User: How can an antibody grip a surface where greasy leucine and methionine side chains lie among charged groups and exposed backbone? The target is barrier-to-autointegration factor 1 from Protacanthopterygii, and the binder is an antibody Fv.

Target: MSGNKEGPPTTSQKHRDFVSEPMGNRSVRDVPGIGPAHGRTLEEKGMPRADQMLGDYLKRGRDQGQFQDNLKNTTGANAKHQRDAYNGMKEWTDNNM

Starting design: VH: EVQLVQSGAEVKKPGESLKISCKGSGYTFTDSIIGWVRQMPGKGLEWMGIIIVKFDVARYSPSFQGQVTISADKSITTAYLQWSSLKASDTAMYYCARARMYGPSPAFYLWGQGTLVTVSS VL: DIVMTQTPLSSPVTLGQPASISCRSSQSIVISLGRIRLSWLQQRPGQPPRLLIYEASNRASGVPDRFSGSGAGTDFTLKISRVEAEDVGVYYCMQNSGLTITFGGGTKVEIK

This is the structural model for those sequences.
């Protein structure tokens, strides 16, 4: 069962872990919505770290559509995975920047 | 010693370009958000924009979007505020300020001494 | 676009007496981990701004304990318990939620 007890089904443990910790040198695979296949694709395309995805998010003015479209075009991620990654970036920056 | 040191006062005419600087020392420059603030004579503080130095990302107040350019040069630990064509209404004191990019309390804890810009015919 | 409204515009105070400055935001500035992105700045005559208080209530390094901040949600207060001559200047509240910055209009504290 996802959602670890009390959480609504829209936030995973991966999401909660991501947004509560420093960015550091964390892998792009630690970003919510980024699984092994999409993570490998991002690594091959020169984005192995979560902070590089944060940089892309910030360069696009925190725009949801632009961020999600780029992720779709880069990895083929579905709408849910795009949204999960966006929500991770948004909440992380709200908490830590 | 931690500080932000701004370039000296400027006297300019309308239509001229200008680039003023804010040089940081005593901290890791790439961990910075550098903000620029205008204070017109006798008036309050106005946020113009910031630069997130690590990512070279500038964000602007809507009032200043398209009016100025904010940039940084990591090799000399310097942020810039730039006009392509000054107006008399740009006459003001300009401050830079630093916040940490990450951390529990990202507040503008460090301020430059200010750069007075006077634009008159 | 969060609007910060400060009152009063001017606060003439007798030396040694308290001063109180209010700042109201047009919407809540508490973010998800309960952190409050509200700061208070002091600008003495002829000087750059100086950080006094961050996250509504924490004093910045070197700030005397006669300065205190309080508040949550939309209503915030800066208090000076006993005003000294060096406290003359203009005080600003500032919010920085979401990498967007807004200043209050300022409050001039002066000795009467």
């Amino acid at each position: 069962m996802s959602g670890n007890k009390e959480g609504p089904p829209t936030t995973s443990q991966k999401h909660r872990d991501f947004v509560s910790e420093p960015m550091g040198n964390r892998s792009v695979r630690d970003v919510p919505g980024i699984g092994p296949a999409h993570g490998r694709t991002l690594e091959e395309k020169g984005m192995p770290r979560a902070d590089q995805m944060l940089g892309d998010y910030l360069k696009r003015g925190r725009d949801q559509g632009q961020f999600q479209d780029n992720l779709k075009n880069t990895t083929g991620a579905n709408a849910k995975h795009q949204r999960d990654a966006y929500n991770g970036m948004k909440e992380w920056t709200d908490n830590n920047m | 010693e931690v500080q932000l040191v701004q370039s000296g006062a400027e006297v300019k005419k309308p239509g001229e370009s200008l680039k003023i600087s804010c040089k940081g020392s005593g901290y890791t420059f790439t961990d910075s958000i550098i903000g620029w603030v205008r204070q017109m004579p006798g008036k309050g503080l106005e946020w113009m924009g910031i630069i997130i130095v690590k990512f070279d990302v500038a964000r602007y107040s809507p009032s200043f979007q398209g009016q100025v350019t904010i940039s940084a040069d990591k090799s000399i630990t310097t942020a810039y505020l730039q006009w392509s064509s000054l107006k008399a209404s740009d006459t003001a004191m300009y401050y830079c300020a630093r916040a940490r990019m990450y951390g529990p309390s990202p507040a503008f804890y460090l301020w430059g001494q200010g750069t007075l810009v006077t634009v008159s015919s | 676009d969060i609007v910060m409204t400060q009152t009063p515009l001017s606060s003439p105070v007798t030396l040694g007496q308290p001063a109180s400055i209010s700042c109201r935001s047009s919407q809540s500035i508490v973010i998800s981990l309960g952190r409050i992105r509200l700061s208070w700045l002091q600008q003495r005559p002829g000087q750059p701004p100086r950080l006094l208080i961050y996250e509504a209530s924490n004093r910045a390094s070197g700030v005397p304990d006669r300065f205190s901040g309080s508040g949550a949600g939309t209503d915030f207060t800066l208090k000076i318990s006993r005003v000294e001559a060096e406290d003359v200047g203009v005080y600003y509240c500032m919010q920085n939620s979401g990498l967007t910055i807004t200043f209050g209009g300022g409050t001039k504290v002066e000795i009467k």

Expert: It has to cover the nonpolar atoms while leaving buried polar groups with partners. All structures and binding changes here come from predictions of each variant's interface, not from measurements. Binder residues carry HC or LC for heavy or light chain, unlabelled residues are the target's, and numbering is sequential along each chain.

User: What happens on changing HC tyrosine 102 to methionine and HC glycine 103 to glutamine?

Expert: In CDR-H3, HC Tyr102 rests against Met23, Leu54, Trp92 and Met97, while HC Gly103 grazes Asn96. Computed binding holds steady, and the start remains the running best. The methionine keeps only Met23, and the glutamine still just brushes Asn96. New contacts elsewhere, including a hydrogen bond from LC Ser32 to Glu91, may compensate.

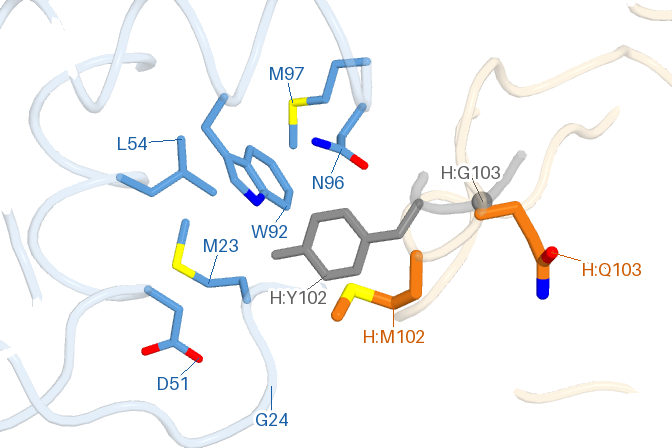
HC tyrosine 102 to methionine and glycine 103 to glutamine near Met23, Trp92 and Asn96, with old side chains gray, new ones orange and target residues blue. Here and below, any dashes link polar atoms that lie close in one sampled model; a bond that most other predictions lack is treated as absent in the text.

User: And HC valine 57 to alanine with HC tyrosine 102 to leucine?

Expert: HC Val57, in CDR-H2, contacts Leu58 and Lys59, and the tyrosine covers the patch around Trp92. Computed binding goes down. Alanine loses Leu58, and leucine only skims Trp92, Asn96 and Met97, so thinner packing at either site could be responsible.

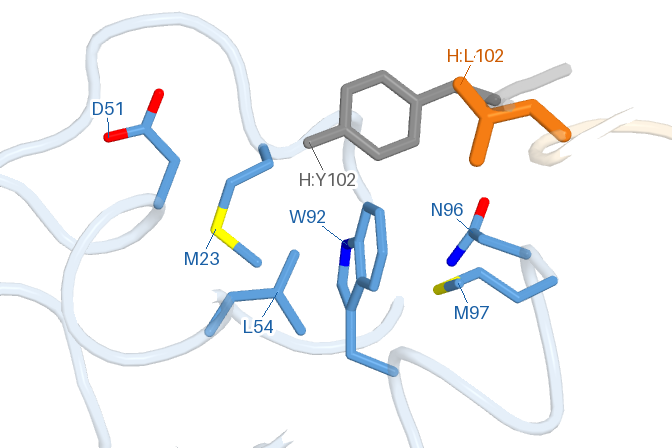
HC tyrosine 102 to leucine near Met23, Trp92 and Met97.

User: What about HC tyrosine 102 to asparagine with LC arginine 37 to histidine?

Expert: The tyrosine sits on its nonpolar patch, while LC Arg37, in CDR-L1, hydrogen-bonds to the backbone of Asn95 and Met97. Computed binding is about level. Asparagine bonds to the Met23 backbone and histidine to that of Asp94 and Asn95, perhaps offsetting the lost ring.

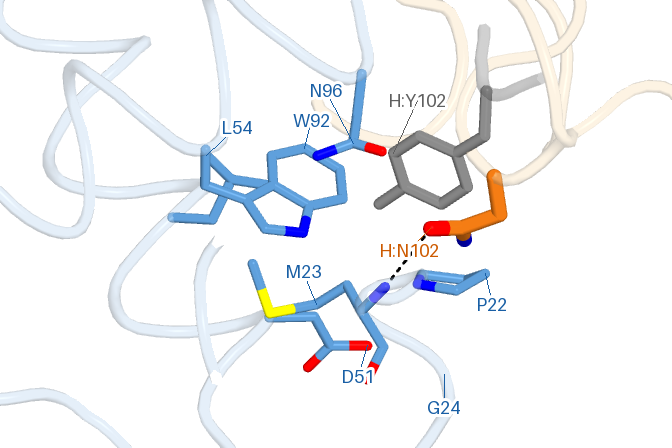
HC tyrosine 102 to asparagine beside Pro22, Met23 and Gly24.

User: How does HC valine 57 to tryptophan fare with LC glycine 98 to glutamine?

Expert: The valine touches Leu58 and Lys59, and the backbone of LC Gly98, in CDR-L3, hydrogen-bonds to Arg62. This step sends computed binding down. Tryptophan keeps both neighbours, but glutamine hardly reaches Arg62. Either the lost bond or the added bulk may be the cost.

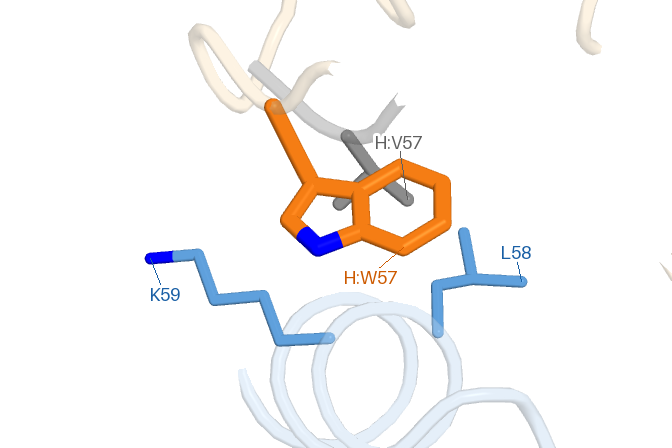
HC valine 57 to tryptophan beside Leu58 and Lys59.

User: And LC leucine 99 to tyrosine alone?

Expert: The leucine lies against Met97. Computed binding is essentially unchanged. Tyrosine leans on Arg62 instead, apparently trading one contact for another.

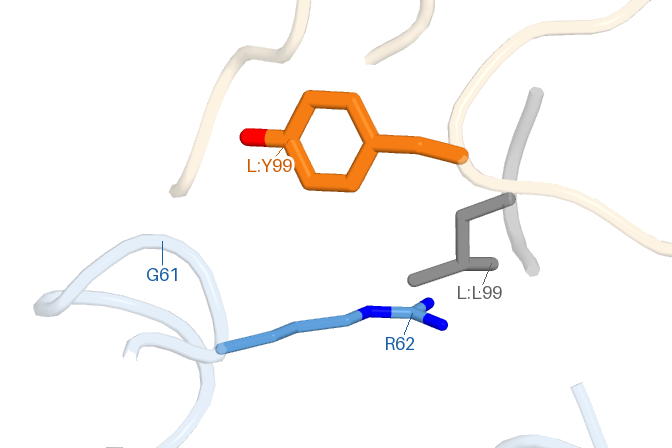
LC leucine 99 to tyrosine near Gly61 and Arg62, with the old binder overlaid on the new pose.

User: What of HC isoleucine 52 to leucine with HC valine 57 to glutamate?

Expert: Both CDR-H2 residues touch Leu58, with the isoleucine also reaching Met97 and the valine Lys59. Computed binding goes down sharply. No reliable pose emerges, so contacts cannot explain it, though a charge beside Leu58 is plausibly costly.

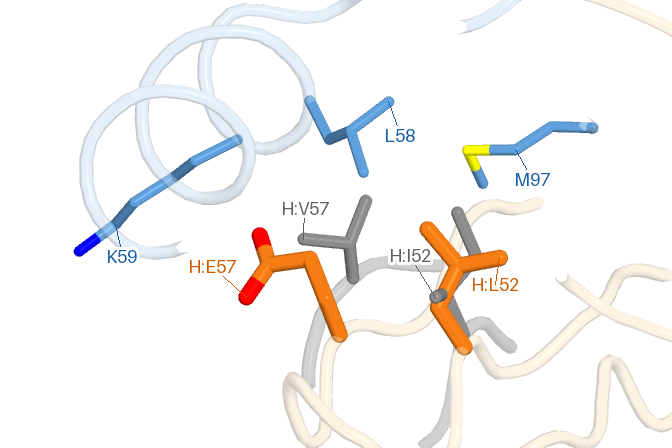
HC isoleucine 52 to leucine and valine 57 to glutamate, with Leu58, Lys59 and Met97.

User: And HC tyrosine 102 to leucine with LC arginine 35 to glutamine?

Expert: The tyrosine covers the Trp92 patch, and LC Arg35 hydrogen-bonds to the Asn95 backbone. Computed binding goes down. Leucine merely brushes Pro22, Met23 and Gly24, and glutamine loses the bond to Asn95. Both losses may contribute.

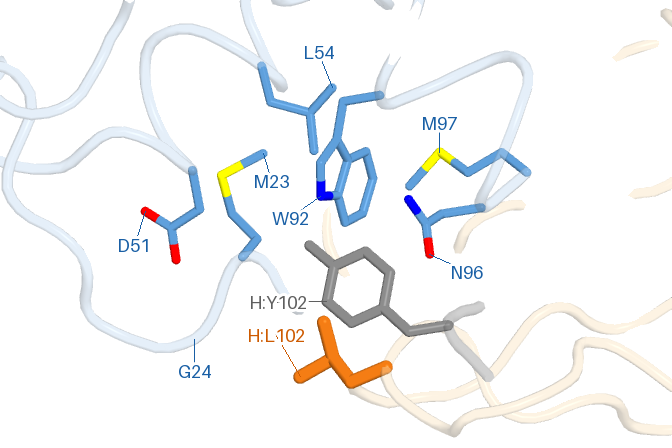
HC tyrosine 102 to leucine near Met23, Gly24 and Trp92.

User: What does HC valine 57 to alanine do by itself?

Expert: Valine spans Leu58 and Lys59, and with this mutation computed binding goes down. Alanine retains only Lys59, and HC Ile52 loses Met97, suggesting that valine both covers Leu58 and helps seat the loop.

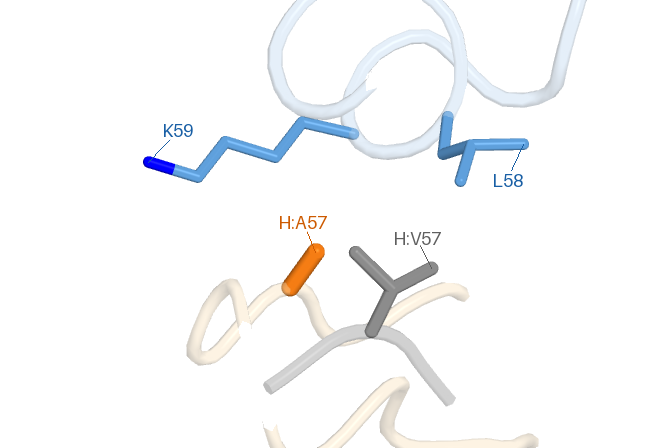
HC valine 57 to alanine beside Leu58 and Lys59.

User: How about HC phenylalanine 55 to tryptophan with LC serine 32 to aspartate?

Expert: HC Phe55 lies along a helix at Asp51, Leu54, Gly55 and Leu58, and LC Ser32 hydrogen-bonds to Asn95. Computed binding goes far down, leaving no trustworthy pose to inspect. The larger ring might not fit, or aspartate might repel Glu91.

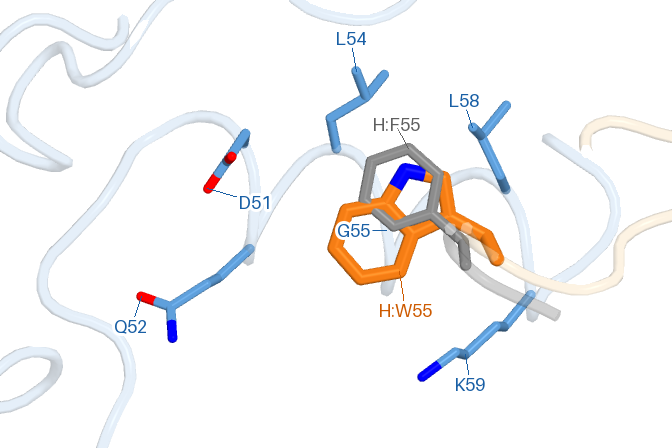
HC phenylalanine 55 to tryptophan, with Asp51, Leu54, Gly55 and Leu58.

User: And HC isoleucine 52 to glutamate?

Expert: Isoleucine bridges Leu58 and Met97. Computed binding goes down. Glutamate keeps both contacts and adds a salt bridge to Arg62, which probably fails to repay the cost of stripping water from a carboxylate in greasy surroundings.

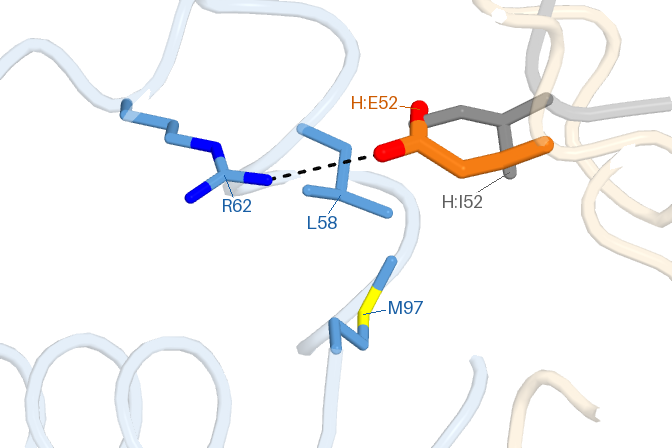
HC isoleucine 52 to glutamate among Leu58, Arg62 and Met97.

User: What about HC valine 57 to serine?

Expert: Here again valine covers Leu58 and Lys59. Computed binding goes down steeply, and the pose is too uncertain to read. A small polar group presumably makes a poor cover for Leu58.

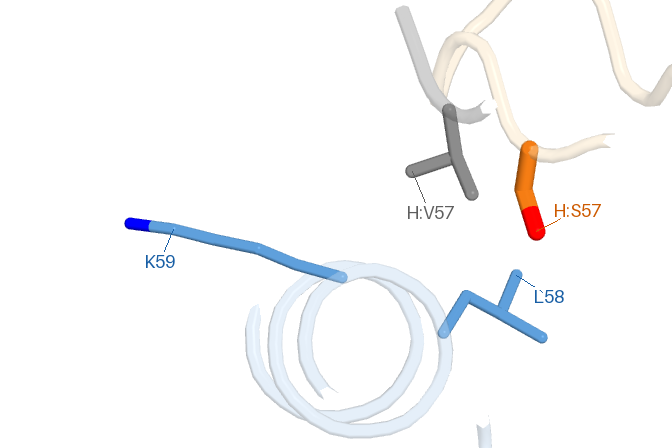
HC valine 57 to serine, with Leu58 and Lys59.

User: And HC tyrosine 102 to glutamate with LC leucine 99 to asparagine?

Expert: Both old residues touch Met97, the tyrosine also meeting Met23, Leu54 and Trp92. Computed binding goes up, and both mutations enter the running best. Glutamate nestles against Pro22, Met23 and Trp92 and hydrogen-bonds to the backbone of Met23 and Gly24, while asparagine bonds to Arg62. Backbone amides likely suit a carboxylate, but this step cannot separate the two mutations.

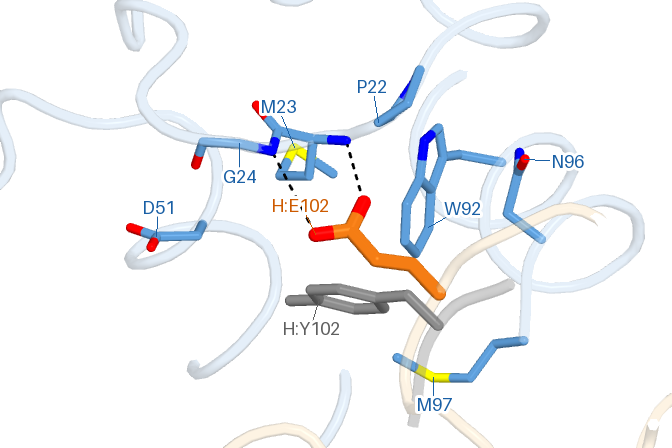
HC tyrosine 102 to glutamate near Pro22, Met23, Gly24 and Trp92.

User: From there, what does LC isoleucine 31 to threonine do?

Expert: This CDR-L1 isoleucine rests on Asn95. Computed binding goes up, so threonine joins the running best. It keeps the contact and adds a hydrogen bond to Asn95, probably because it offers a hydroxyl on a similarly branched frame.

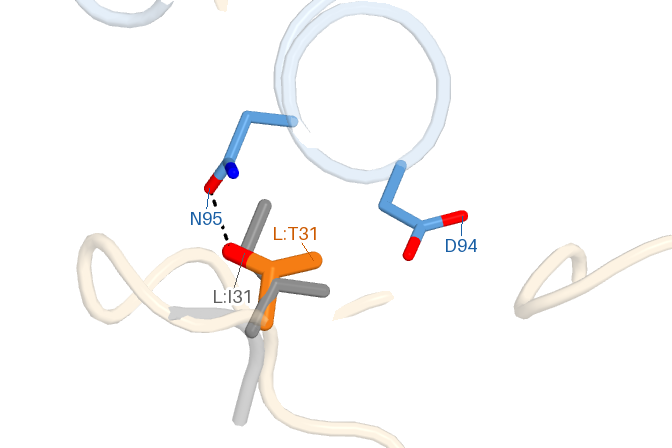
LC isoleucine 31 to threonine beside Asp94 and Asn95.

User: What about HC arginine 59 to aspartate with HC proline 106 to methionine?

Expert: In the running best, HC Arg59 sits near the similarly charged Arg62, and HC Pro106 grazes Met97. Computed binding stays about the same, so neither mutation is kept. Aspartate forms a salt bridge with Arg62 and methionine settles on Met97. These attractive contacts leave the flat result unexplained.

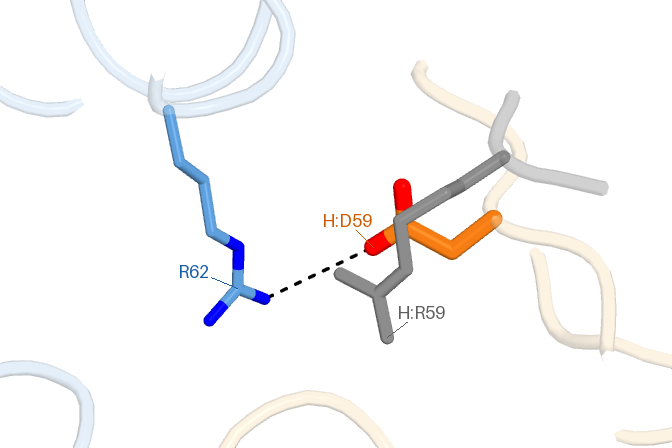
HC arginine 59 to aspartate beside Arg62.

User: And HC isoleucine 33 to valine with HC isoleucine 52 to phenylalanine?

Expert: HC Ile33, in CDR-H1, skims Met97, while HC Ile52 contacts Leu58 and Met97. Computed binding holds level, and the running best stands. Valine makes no lasting contact, and phenylalanine keeps both partners, suggesting room for another hydrophobic shape.

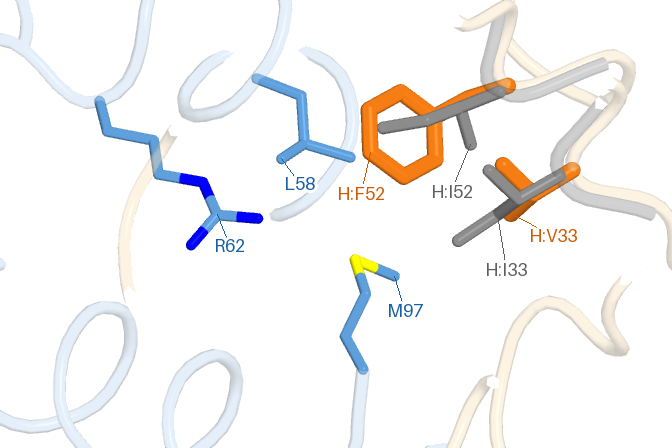
HC isoleucine 52 to phenylalanine and isoleucine 33 to valine near Leu58, Arg62 and Met97.

User: How does HC glycine 103 to tyrosine fare with LC asparagine 99 to leucine?

Expert: The glycine brushes Asn96, and the asparagine touches and hydrogen-bonds to Arg62. With this pair computed binding goes up, and both are kept. Tyrosine lies against Asn96 with a backbone-to-backbone hydrogen bond, while the restored leucine meets Thr93 and Met97. Together they may enclose the target's C-terminal end more fully.

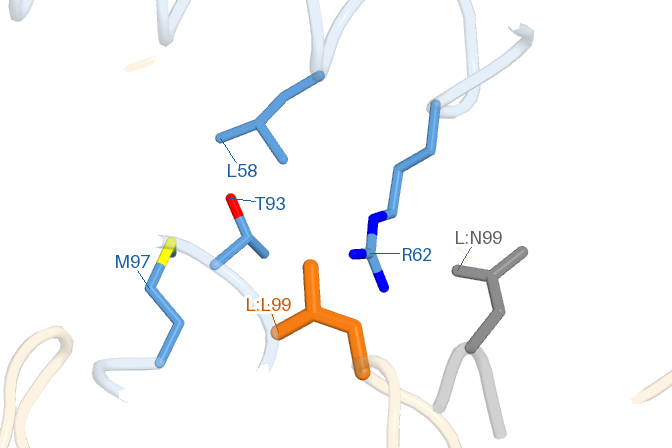
LC asparagine 99 to leucine near Arg62, Thr93 and Met97, with the old binder overlaid on the new pose.

User: Which design is best overall?

Expert: It is this one: VH: EVQLVQSGAEVKKPGESLKISCKGSGYTFTDSIIGWVRQMPGKGLEWMGIIIVKFDVARYSPSFQGQVTISADKSITTAYLQWSSLKASDTAMYYCARARMEYPSPAFYLWGQGTLVTVSS VL: DIVMTQTPLSSPVTLGQPASISCRSSQSIVTSLGRIRLSWLQQRPGQPPRLLIYEASNRASGVPDRFSGSGAGTDFTLKISRVEAEDVGVYYCMQNSGLTITFGGGTKVEIK

It carries HC tyrosine 102 to glutamate, HC glycine 103 to tyrosine and LC isoleucine 31 to threonine. Its computed binding is far above the start's, and its interface is confidently predicted. Here HC Glu102 rests on Trp92 without its earlier backbone bonds, so those may not be essential.

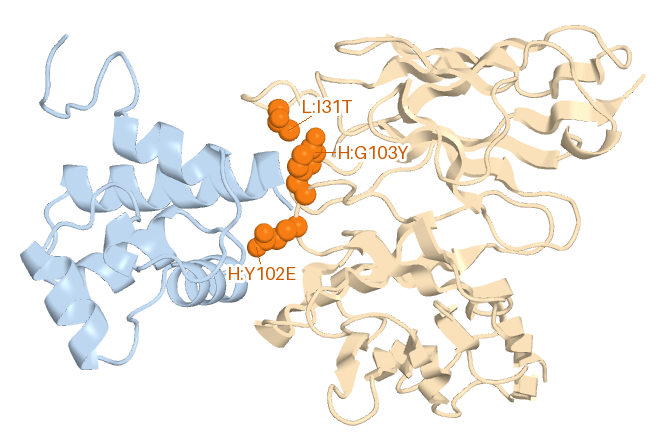
The whole final complex, with the target pale blue, the binder pale orange and side chains that differ from the start as orange spheres.

User: So what does this target want from a binder?

Expert: The predictions favor nonpolar cover for Leu58 from HC Ile52, HC Phe55 and HC Val57, beside a salt bridge from HC Lys54 to Asp51. At the target's C-terminal end, they favor hydrogen-bonding side chains at LC Thr31, LC Ser32, LC Arg35 and LC Arg37, with HC Tyr103 against Asn96 and hydrophobic HC Met101 and LC Leu99 against Met97. The LC Gly98 backbone holds Arg62, and HC position 102 can be polar, though it only ever changes alongside another mutation.

They disfavor shrinking HC Val57 or putting glutamate at HC position 52. Paired mutations also cast doubt on leucine at HC position 102, and on tryptophan at HC position 55 combined with aspartate at LC position 32. A salt bridge to Arg62 is a poor goal in itself, since neither variant that forms one raises computed binding.